# Mutating a minibinder against the putative hydrolase A7975_01585

The binder covers a surface of A7975_01585, a putative metal-dependent hydrolase from Bacillales, where three stretches of the chain meet: the N-terminal loop, a proline-containing loop with the helix before it, and the end of a helix near the C-terminus. The binder itself has 69 residues and three helices. All structures and effects on binding described here come from computer prediction, and none is measured.

Target sequence, possibly one domain of the protein: MELWSYPIGKFIREEHATEEQRRSWIQEIARFPARLRLTVQNLNEEQLLTPYRPGGWNVKQVVHHLADNDMNAFIRFKRALTEEAPLAGTYNEKLWAELNDYHETPIDTSLILIDSLHQRFVILLRQLTPDQFQRNFVSPTHGKMNLAAATQIYAWHGRHHAAQIDSLMERMGWDNGYHAFKNG

Starting binder: MITEEQREEFIELFKMAVEFDKMILKNSTSKKIRKQAKKDLKLFKEFVKDLENGVDKKEYSEYYEAINQ

Predicted starting complex, target first:
Amino acid sequence: MELWSYPIGKFIREEHATEEQRRSWIQEIARFPARLRLTVQNLNEEQLLTPYRPGGWNVKQVVHHLADNDMNAFIRFKRALTEEAPLAGTYNEKLWAELNDYHETPIDTSLILIDSLHQRFVILLRQLTPDQFQRNFVSPTHGKMNLAAATQIYAWHGRHHAAQIDSLMERMGWDNGYHAFKNG
Amino acid sequence: MITEEQREEFIELFKMAVEFDKMILKNSTSKKIRKQAKKDLKLFKEFVKDLENGVDKKEYSEYYEAINQ
Repeated sequence: MELWSYPIGKFIREEHATEEQRRSWIQEIARFPARLRLTVQNLNEEQLLTPYRPGGWNVKQVVHHLADNDMNAFIRFKRALTEEAPLAGTYNEKLWAELNDYHETPIDTSLILIDSLHQRFVILLRQLTPDQFQRNFVSPTHGKMNLAAATQIYAWHGRHHAAQIDSLMERMGWDNGYHAFKNG
Repeated sequence: MITEEQREEFIELFKMAVEFDKMILKNSTSKKIRKQAKKDLKLFKEFVKDLENGVDKKEYSEYYEAINQ
């Protein structure tokens, strides 16, 4: 049985990220919206409603989740830069994915939102100093986390979900002419 | 020993896995992918049948977790 849930493996935190590694993660975040759009833009409705694994989200839910995750990430960063170790809000992503806007909203709405959020996010990230990357928020799921680690996990998170979609497309033989997230 | 609630959860997920593999076989033309999907389909059909007949094996939990991880 292939790894349906973690096609690129689980997240492995870099304990001592260099400036070069942080720049690489920021560049990945900058490139992600265009790569996601190319992956999904030509999928028809039946394809969008196909789960990436048994009992998992369909492609449409994954795209909307990526937008919601990006909104939460952007807010967490701004709070960590302006407050001392704030308690980061969390959300029940499974219950959010069951709300009617995930079903009723065209994926293009969230693709536009992801692109717009990432543009502002990248502008913010590229001007952060080493000291600002050491600022923290407190996550209920990960505990205290600095912004360097958060940058890494948010870059990985996009790649993780895009790889779930790309792996599904490969298994189904759906060739939309683009496989940017395959293999990593 | 699994609870009846766990048994129902395993049956539900493995039925979804059966349908998932049928969908792969309907769509894919890859020999490699089809061979794996046929193997998985047979396995999960057997899991569902055995679970419905009261069988309890350690591997049901292992596969359930692997699918949901």

Each mutant is made from the running best and compared with it, beginning with the starting binder.

1. What does F20W do in the binder's first helix? It is expected to reduce affinity. Binder Phe20 lies in the middle of the interface, against target Trp4, Tyr52, Arg53, Pro54 and Leu168. Tryptophan keeps Arg53 and Pro54 and reaches target Arg171, but loses the others, which suggests that its double ring cannot settle where the single ring does. The starting binder remains the running best.

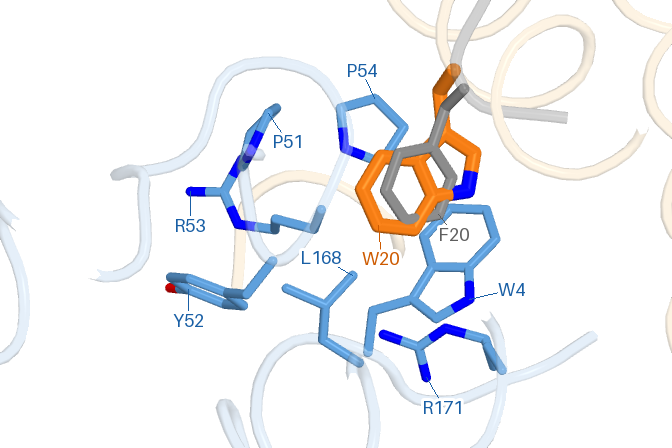
F20W is shown near target Trp4, Pro51 to Pro54, Leu168 and Arg171, with the old side chain in gray, the new one in orange and target residues in blue. Dashes in these pictures mark polar contacts in a single prediction; the text follows the consensus of the predictions, so the two can differ.

2. How does N27M, at the end of the first helix, fare? It is predicted to be damaging and is dropped. Binder Asn27 rests on target Met172, whereas methionine lies against target Glu46 and Trp174. Elsewhere, binder Phe20 and Met23 reach target Pro51 and binder Lys26 forms a salt bridge with Glu46, while binder Ile33 leaves target Glu170 and binder Gln69 leaves target Tyr6. These mixed changes offer no clear explanation.

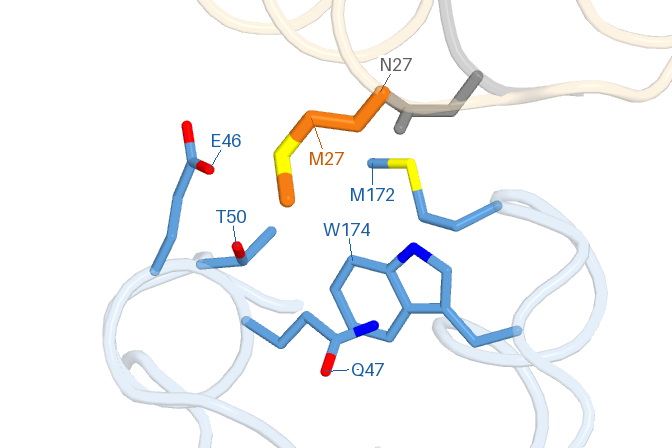
N27M is shown with target Glu46, Gln47, Thr50, Met172 and Trp174.

3. What happens with F20R? It is expected to reduce affinity sharply, and Phe20 stays. No reliable bound arrangement emerges for this mutant, so its contacts cannot be described. A plausible inference is that a flexible, positively charged side chain poorly replaces a ring packed among target Trp4, Tyr52 and Pro54, especially with the positive target Arg53 alongside.

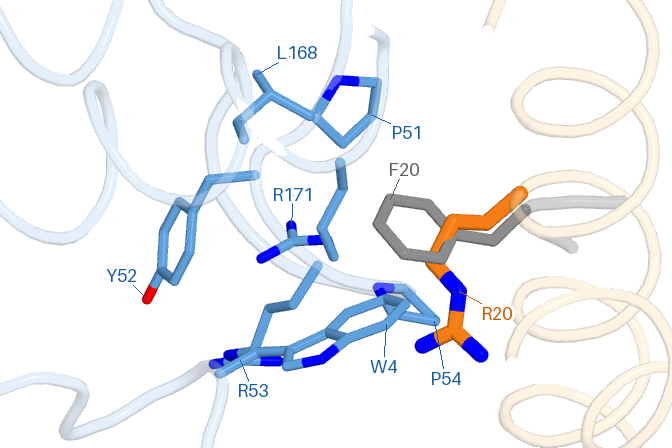
F20R is shown with target Trp4, Pro51 to Pro54, Leu168 and Arg171.

4. What is the effect of Q36N+D40A in the second helix? The pair is predicted to be damaging and is not kept. Binder Gln36 only grazes target Met1, and binder Asp40 grazes Met1 and target Trp4. Neither shorter replacement holds a lasting contact with the target. Such light touches explain little, and the effect cannot be assigned to either mutation alone.

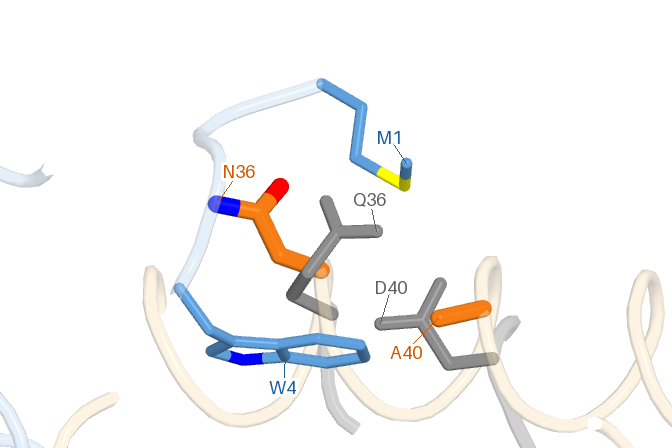
Q36N+D40A is shown with target Met1 and Trp4.

5. How does the first helix respond to I24M? The mutation is expected to reduce affinity, so Ile24 is retained. Binder Ile24 just brushes target Arg171 and Met172, and the longer methionine packs against both. Binder Phe20 also gains target Pro51. However, binder Ile33 loses target Glu170, and binder Ile67 loses its backbone hydrogen bond to target Ser5. The closer local fit may come at a cost to the seating of the other helices.

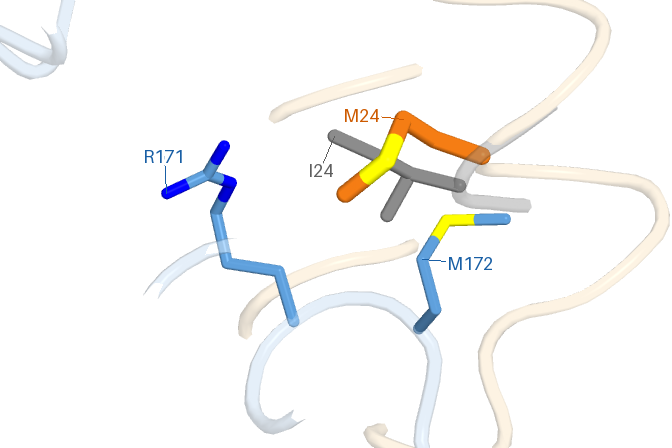
I24M is shown with target Arg171 and Met172.

6. What about M23L, at the neighboring position? It is predicted to be tolerated, with no real gain, and the running best is unchanged. Binder Met23 spans target Thr50 and Met172. The shorter leucine keeps only Met172, which binder Phe20 now touches as well. Either hydrophobic side chain seems adequate here.

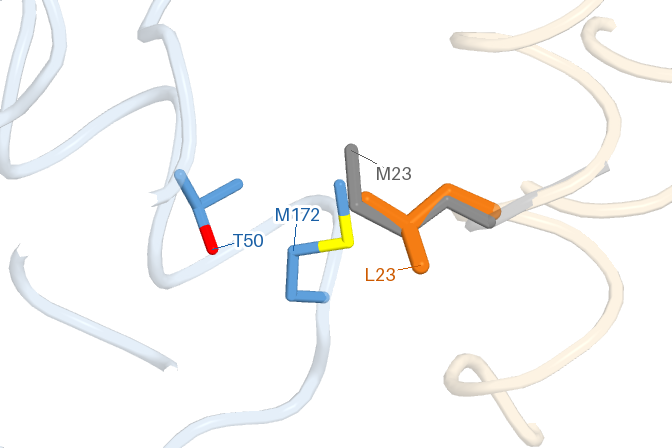
M23L is shown with target Thr50 and Met172.

7. What follows from Q69G at the binder's C-terminus? It is expected to enhance affinity, and this mutant becomes the running best. Binder Gln69 lies against target Tyr6, while glycine makes only glancing contact with target Ser5 and Tyr6. Added packing therefore does not account for the gain. Glycine's backbone freedom may let the end of the chain lie more easily along the target's N-terminal loop.

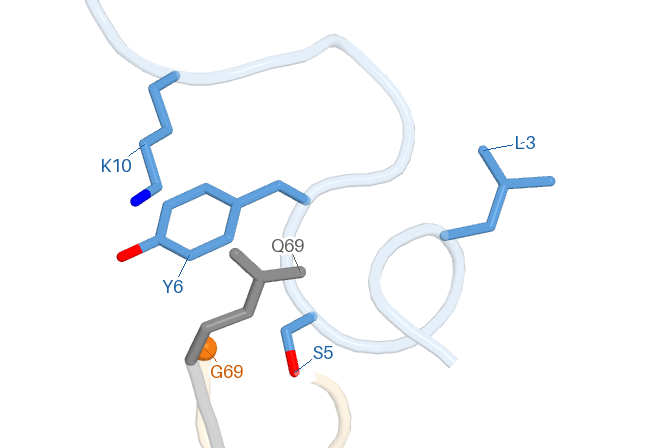
Q69G is shown with target Leu3, Ser5, Tyr6 and Lys10.

8. With Gly69 in place, what does N68Q do at the end of the third helix? It is predicted to be neutral and is not carried forward. Binder Asn68 hydrogen-bonds to target Arg53. Glutamine offers the same amide on a longer arm, keeps that bond and also bonds to Arg53 through its backbone. The two amides appear to serve about equally well.

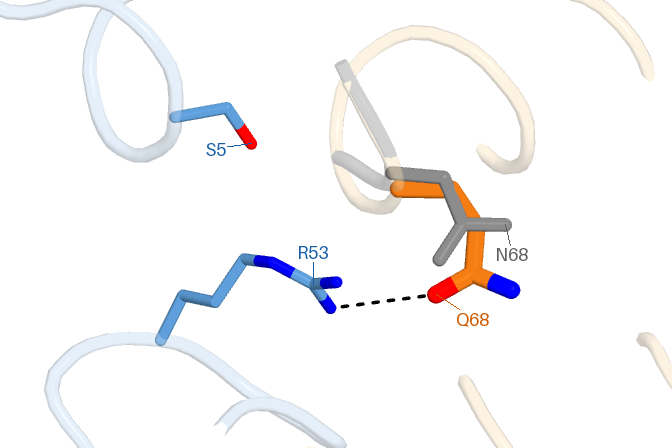
N68Q is shown with target Ser5 and Arg53.

9. How does F20W fare in the binder that carries Q69G? Once again it is predicted to be damaging, and it is discarded. This time tryptophan keeps target Trp4 along with Arg53 and Pro54, but it still trades target Tyr52 for Arg171. Binder Met16 also comes away from Pro54. The repeated result supports the inference that tryptophan is too bulky for this site.

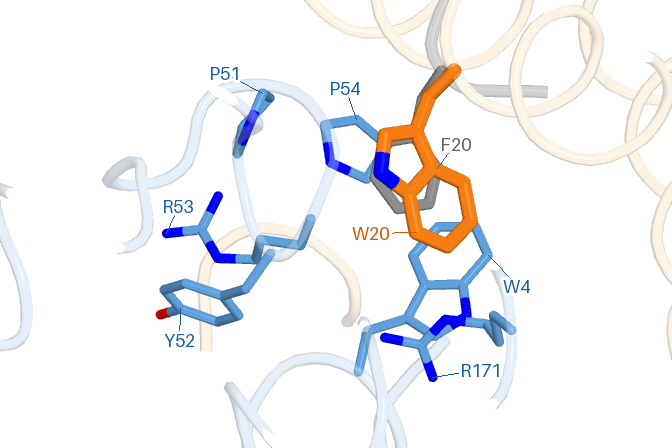
F20W is shown with target Trp4, Pro51 to Pro54 and Arg171.

10. What comes of I33G in the second helix? It is predicted to be advantageous and joins Q69G in the running best. Binder Ile33 presses on target Glu170 and Arg171, whereas glycine scarcely meets Arg171. Binder Ile24 and Ser28 now pack against target Met172, and binder Phe20 gains target Pro51, although binder Met16 loses target Pro54 and binder Asn27 loses its packing on Met172. Glycine usually destabilizes a helix, but here removing a branched side chain may let the binder settle better around the end of the target's helix.

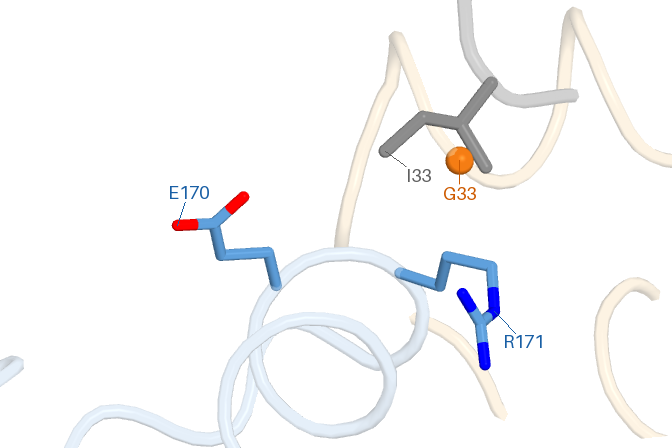
I33G is shown with target Glu170 and Arg171.

11. What does F20L+S30N do? It is expected to reduce affinity greatly, and neither mutation is kept. Of target Trp4 and Pro51 to Pro54, all touched by binder Phe20, leucine retains only Arg53 and Pro54. In the binder's first loop, Asn30 bonds to the backbone of target Glu170 just as Ser30 does. Binder Phe44 shifts from Trp4 to target Met1, which binder Ile67 also gains, while binder Met23 loses target Thr50 and binder Ala66 loses target Leu3. The missing ring is a likely cause, though the two mutations are not tested separately.

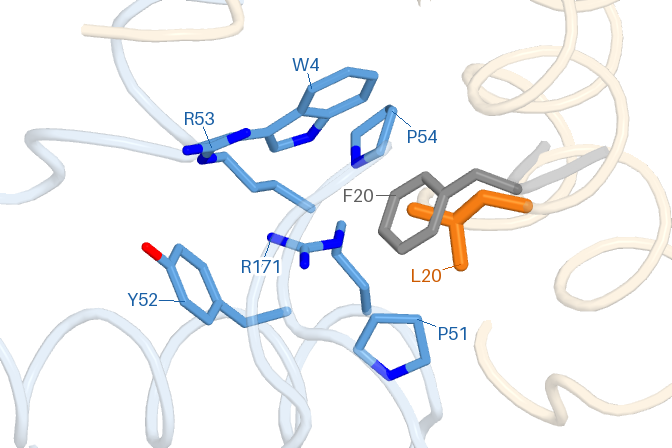
F20L is shown with target Trp4, Pro51 to Pro54 and Arg171.

12. What is the result of D21I+N27R, both in the first helix? The pair is expected to enhance affinity, and both enter the running best. Binder Asp21 hardly reaches target Trp4, while isoleucine packs a nonpolar surface against its ring. Binder Asn27 by now only skims target Met172, whereas arginine lies along target Glu46 and Thr50 and hydrogen-bonds to Thr50. Its charge and hydrogen-bond donors may suit this polar spot better than the methionine of mutant 2. Binder Asn68 loses a backbone hydrogen bond to target Arg53. Both mutations add contacts, so the credit belongs to the pair.

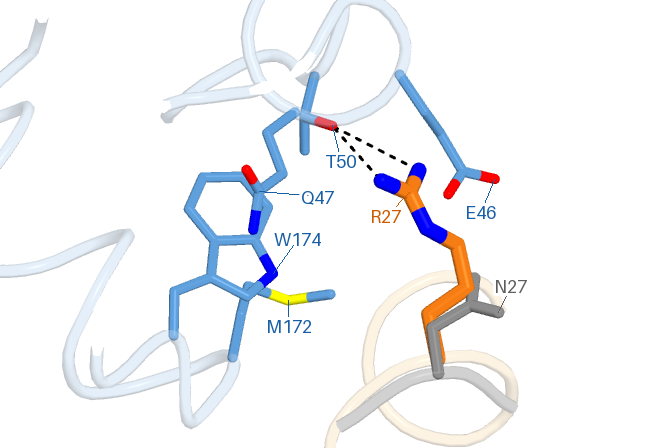
N27R is shown with target Glu46, Gln47, Thr50, Met172 and Trp174.

13. How does I67N affect the third helix's contact with the target? It is predicted to be damaging, and Ile67 stays. Binder Ile67 packs against target Trp4 and Pro54, and its backbone hydrogen-bonds to target Ser5. Asparagine keeps that bond and adds a side-chain bond to Ser5, but gives up the packing. Binder Ala17 gains Trp4, and the backbone of binder Glu65 bonds to target Lys10. These additions apparently do not make up for the lost hydrophobic contact.

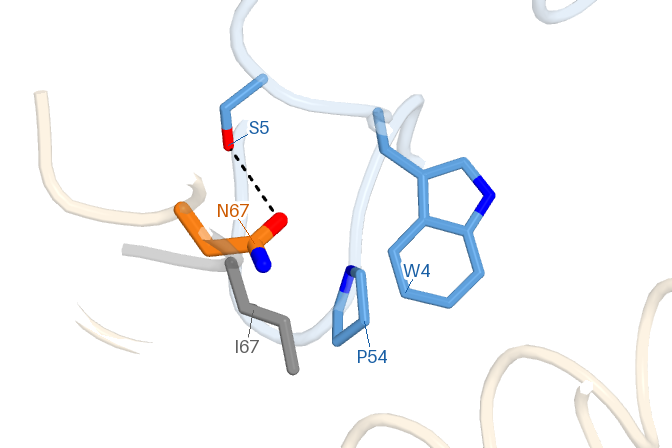
I67N is shown with target Trp4, Ser5 and Pro54.

14. And I67F at the same position? It too is expected to reduce affinity, leaving the running best as it is. Phenylalanine keeps target Trp4 and the backbone bond to target Ser5, but touches target Met1 instead of Pro54. Since both replacements of binder Ile67 lose Pro54, a shape that bridges Trp4 and Pro54 seems to matter more than hydrophobicity alone.

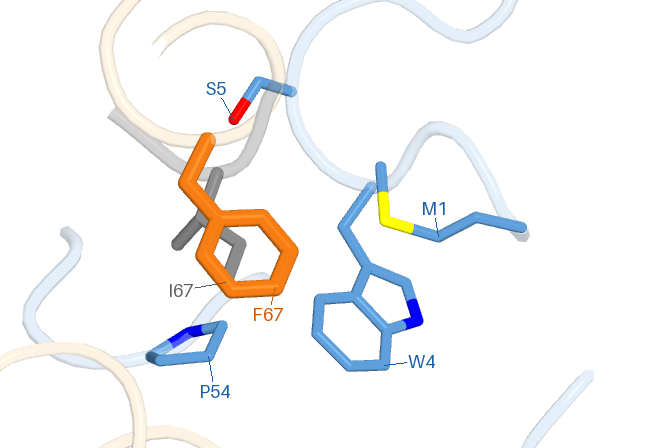
I67F is shown with target Met1, Trp4, Ser5 and Pro54.

15. What does F20Y change? It is predicted to be tolerated without improving on the running best, so Phe20 remains. Tyrosine preserves the packing against target Trp4 and Pro51 to Pro54, and adds hydrogen bonds to target Arg171 and to the backbone of Pro51 and Tyr52. Binder Arg27 also gains target Met172. The new bonds may only repay the cost of taking a hydroxyl out of water.

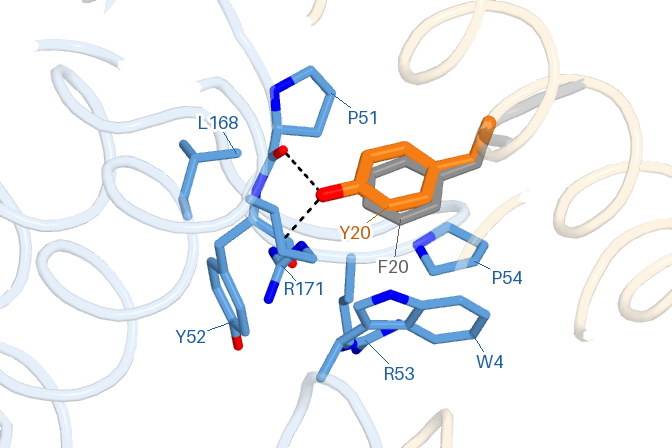
F20Y is shown with target Trp4, Pro51 to Pro54, Leu168 and Arg171.

The best design overall is mutant 12, which carries D21I+N27R+I33G+Q69G. It is predicted to bind far better than the starting binder, and its interface is modelled with confidence.

Final binder: MITEEQREEFIELFKMAVEFIKMILKRSTSKKGRKQAKKDLKLFKEFVKDLENGVDKKEYSEYYEAING

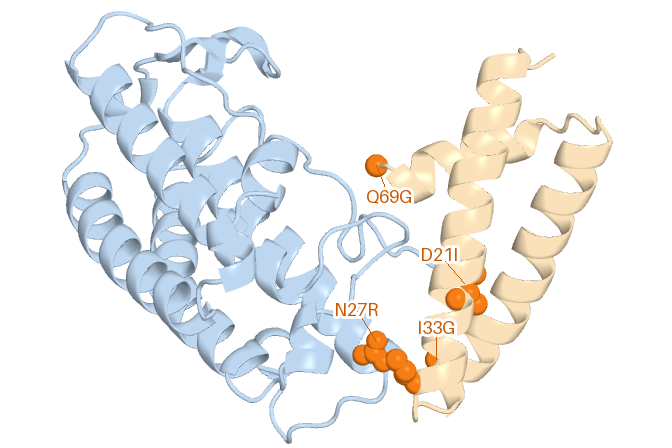
The whole final complex is shown with the target in pale blue, the binder in pale orange and the side chains that differ from the start as orange spheres.

What does this target want from a binder? The predictions favor a hydrophobic center over target Trp4 and Pro51 to Pro54. That means a single aromatic ring, phenylalanine or tyrosine, at binder position 20 and isoleucine at 67, supported in the final model by binder Met16, Ala17 and Phe44. Isoleucine at 21 against Trp4 and arginine at 27 against target Glu46 and Thr50 are favored as a pair. Target Met172 is well served by methionine or leucine at binder position 23 and isoleucine at 24.

At the edges, the predictions favor glycine at binder positions 33 and 69 and accept either amide at 68. In the final model, binder Ser28, Thr29 and Ser30 hydrogen-bond to the backbone of target Glu170 to Gly173, while the backbones of binder Ile67 and Gly69 bond to target Ser5 and Tyr6. The predictions argue against tryptophan, arginine and probably leucine at binder position 20, methionine at 24 or 27, asparagine or phenylalanine at 67, and shortening 36 and 40 together. They also discourage adding hydrogen bonds at the expense of the packing on Trp4 and Pro54.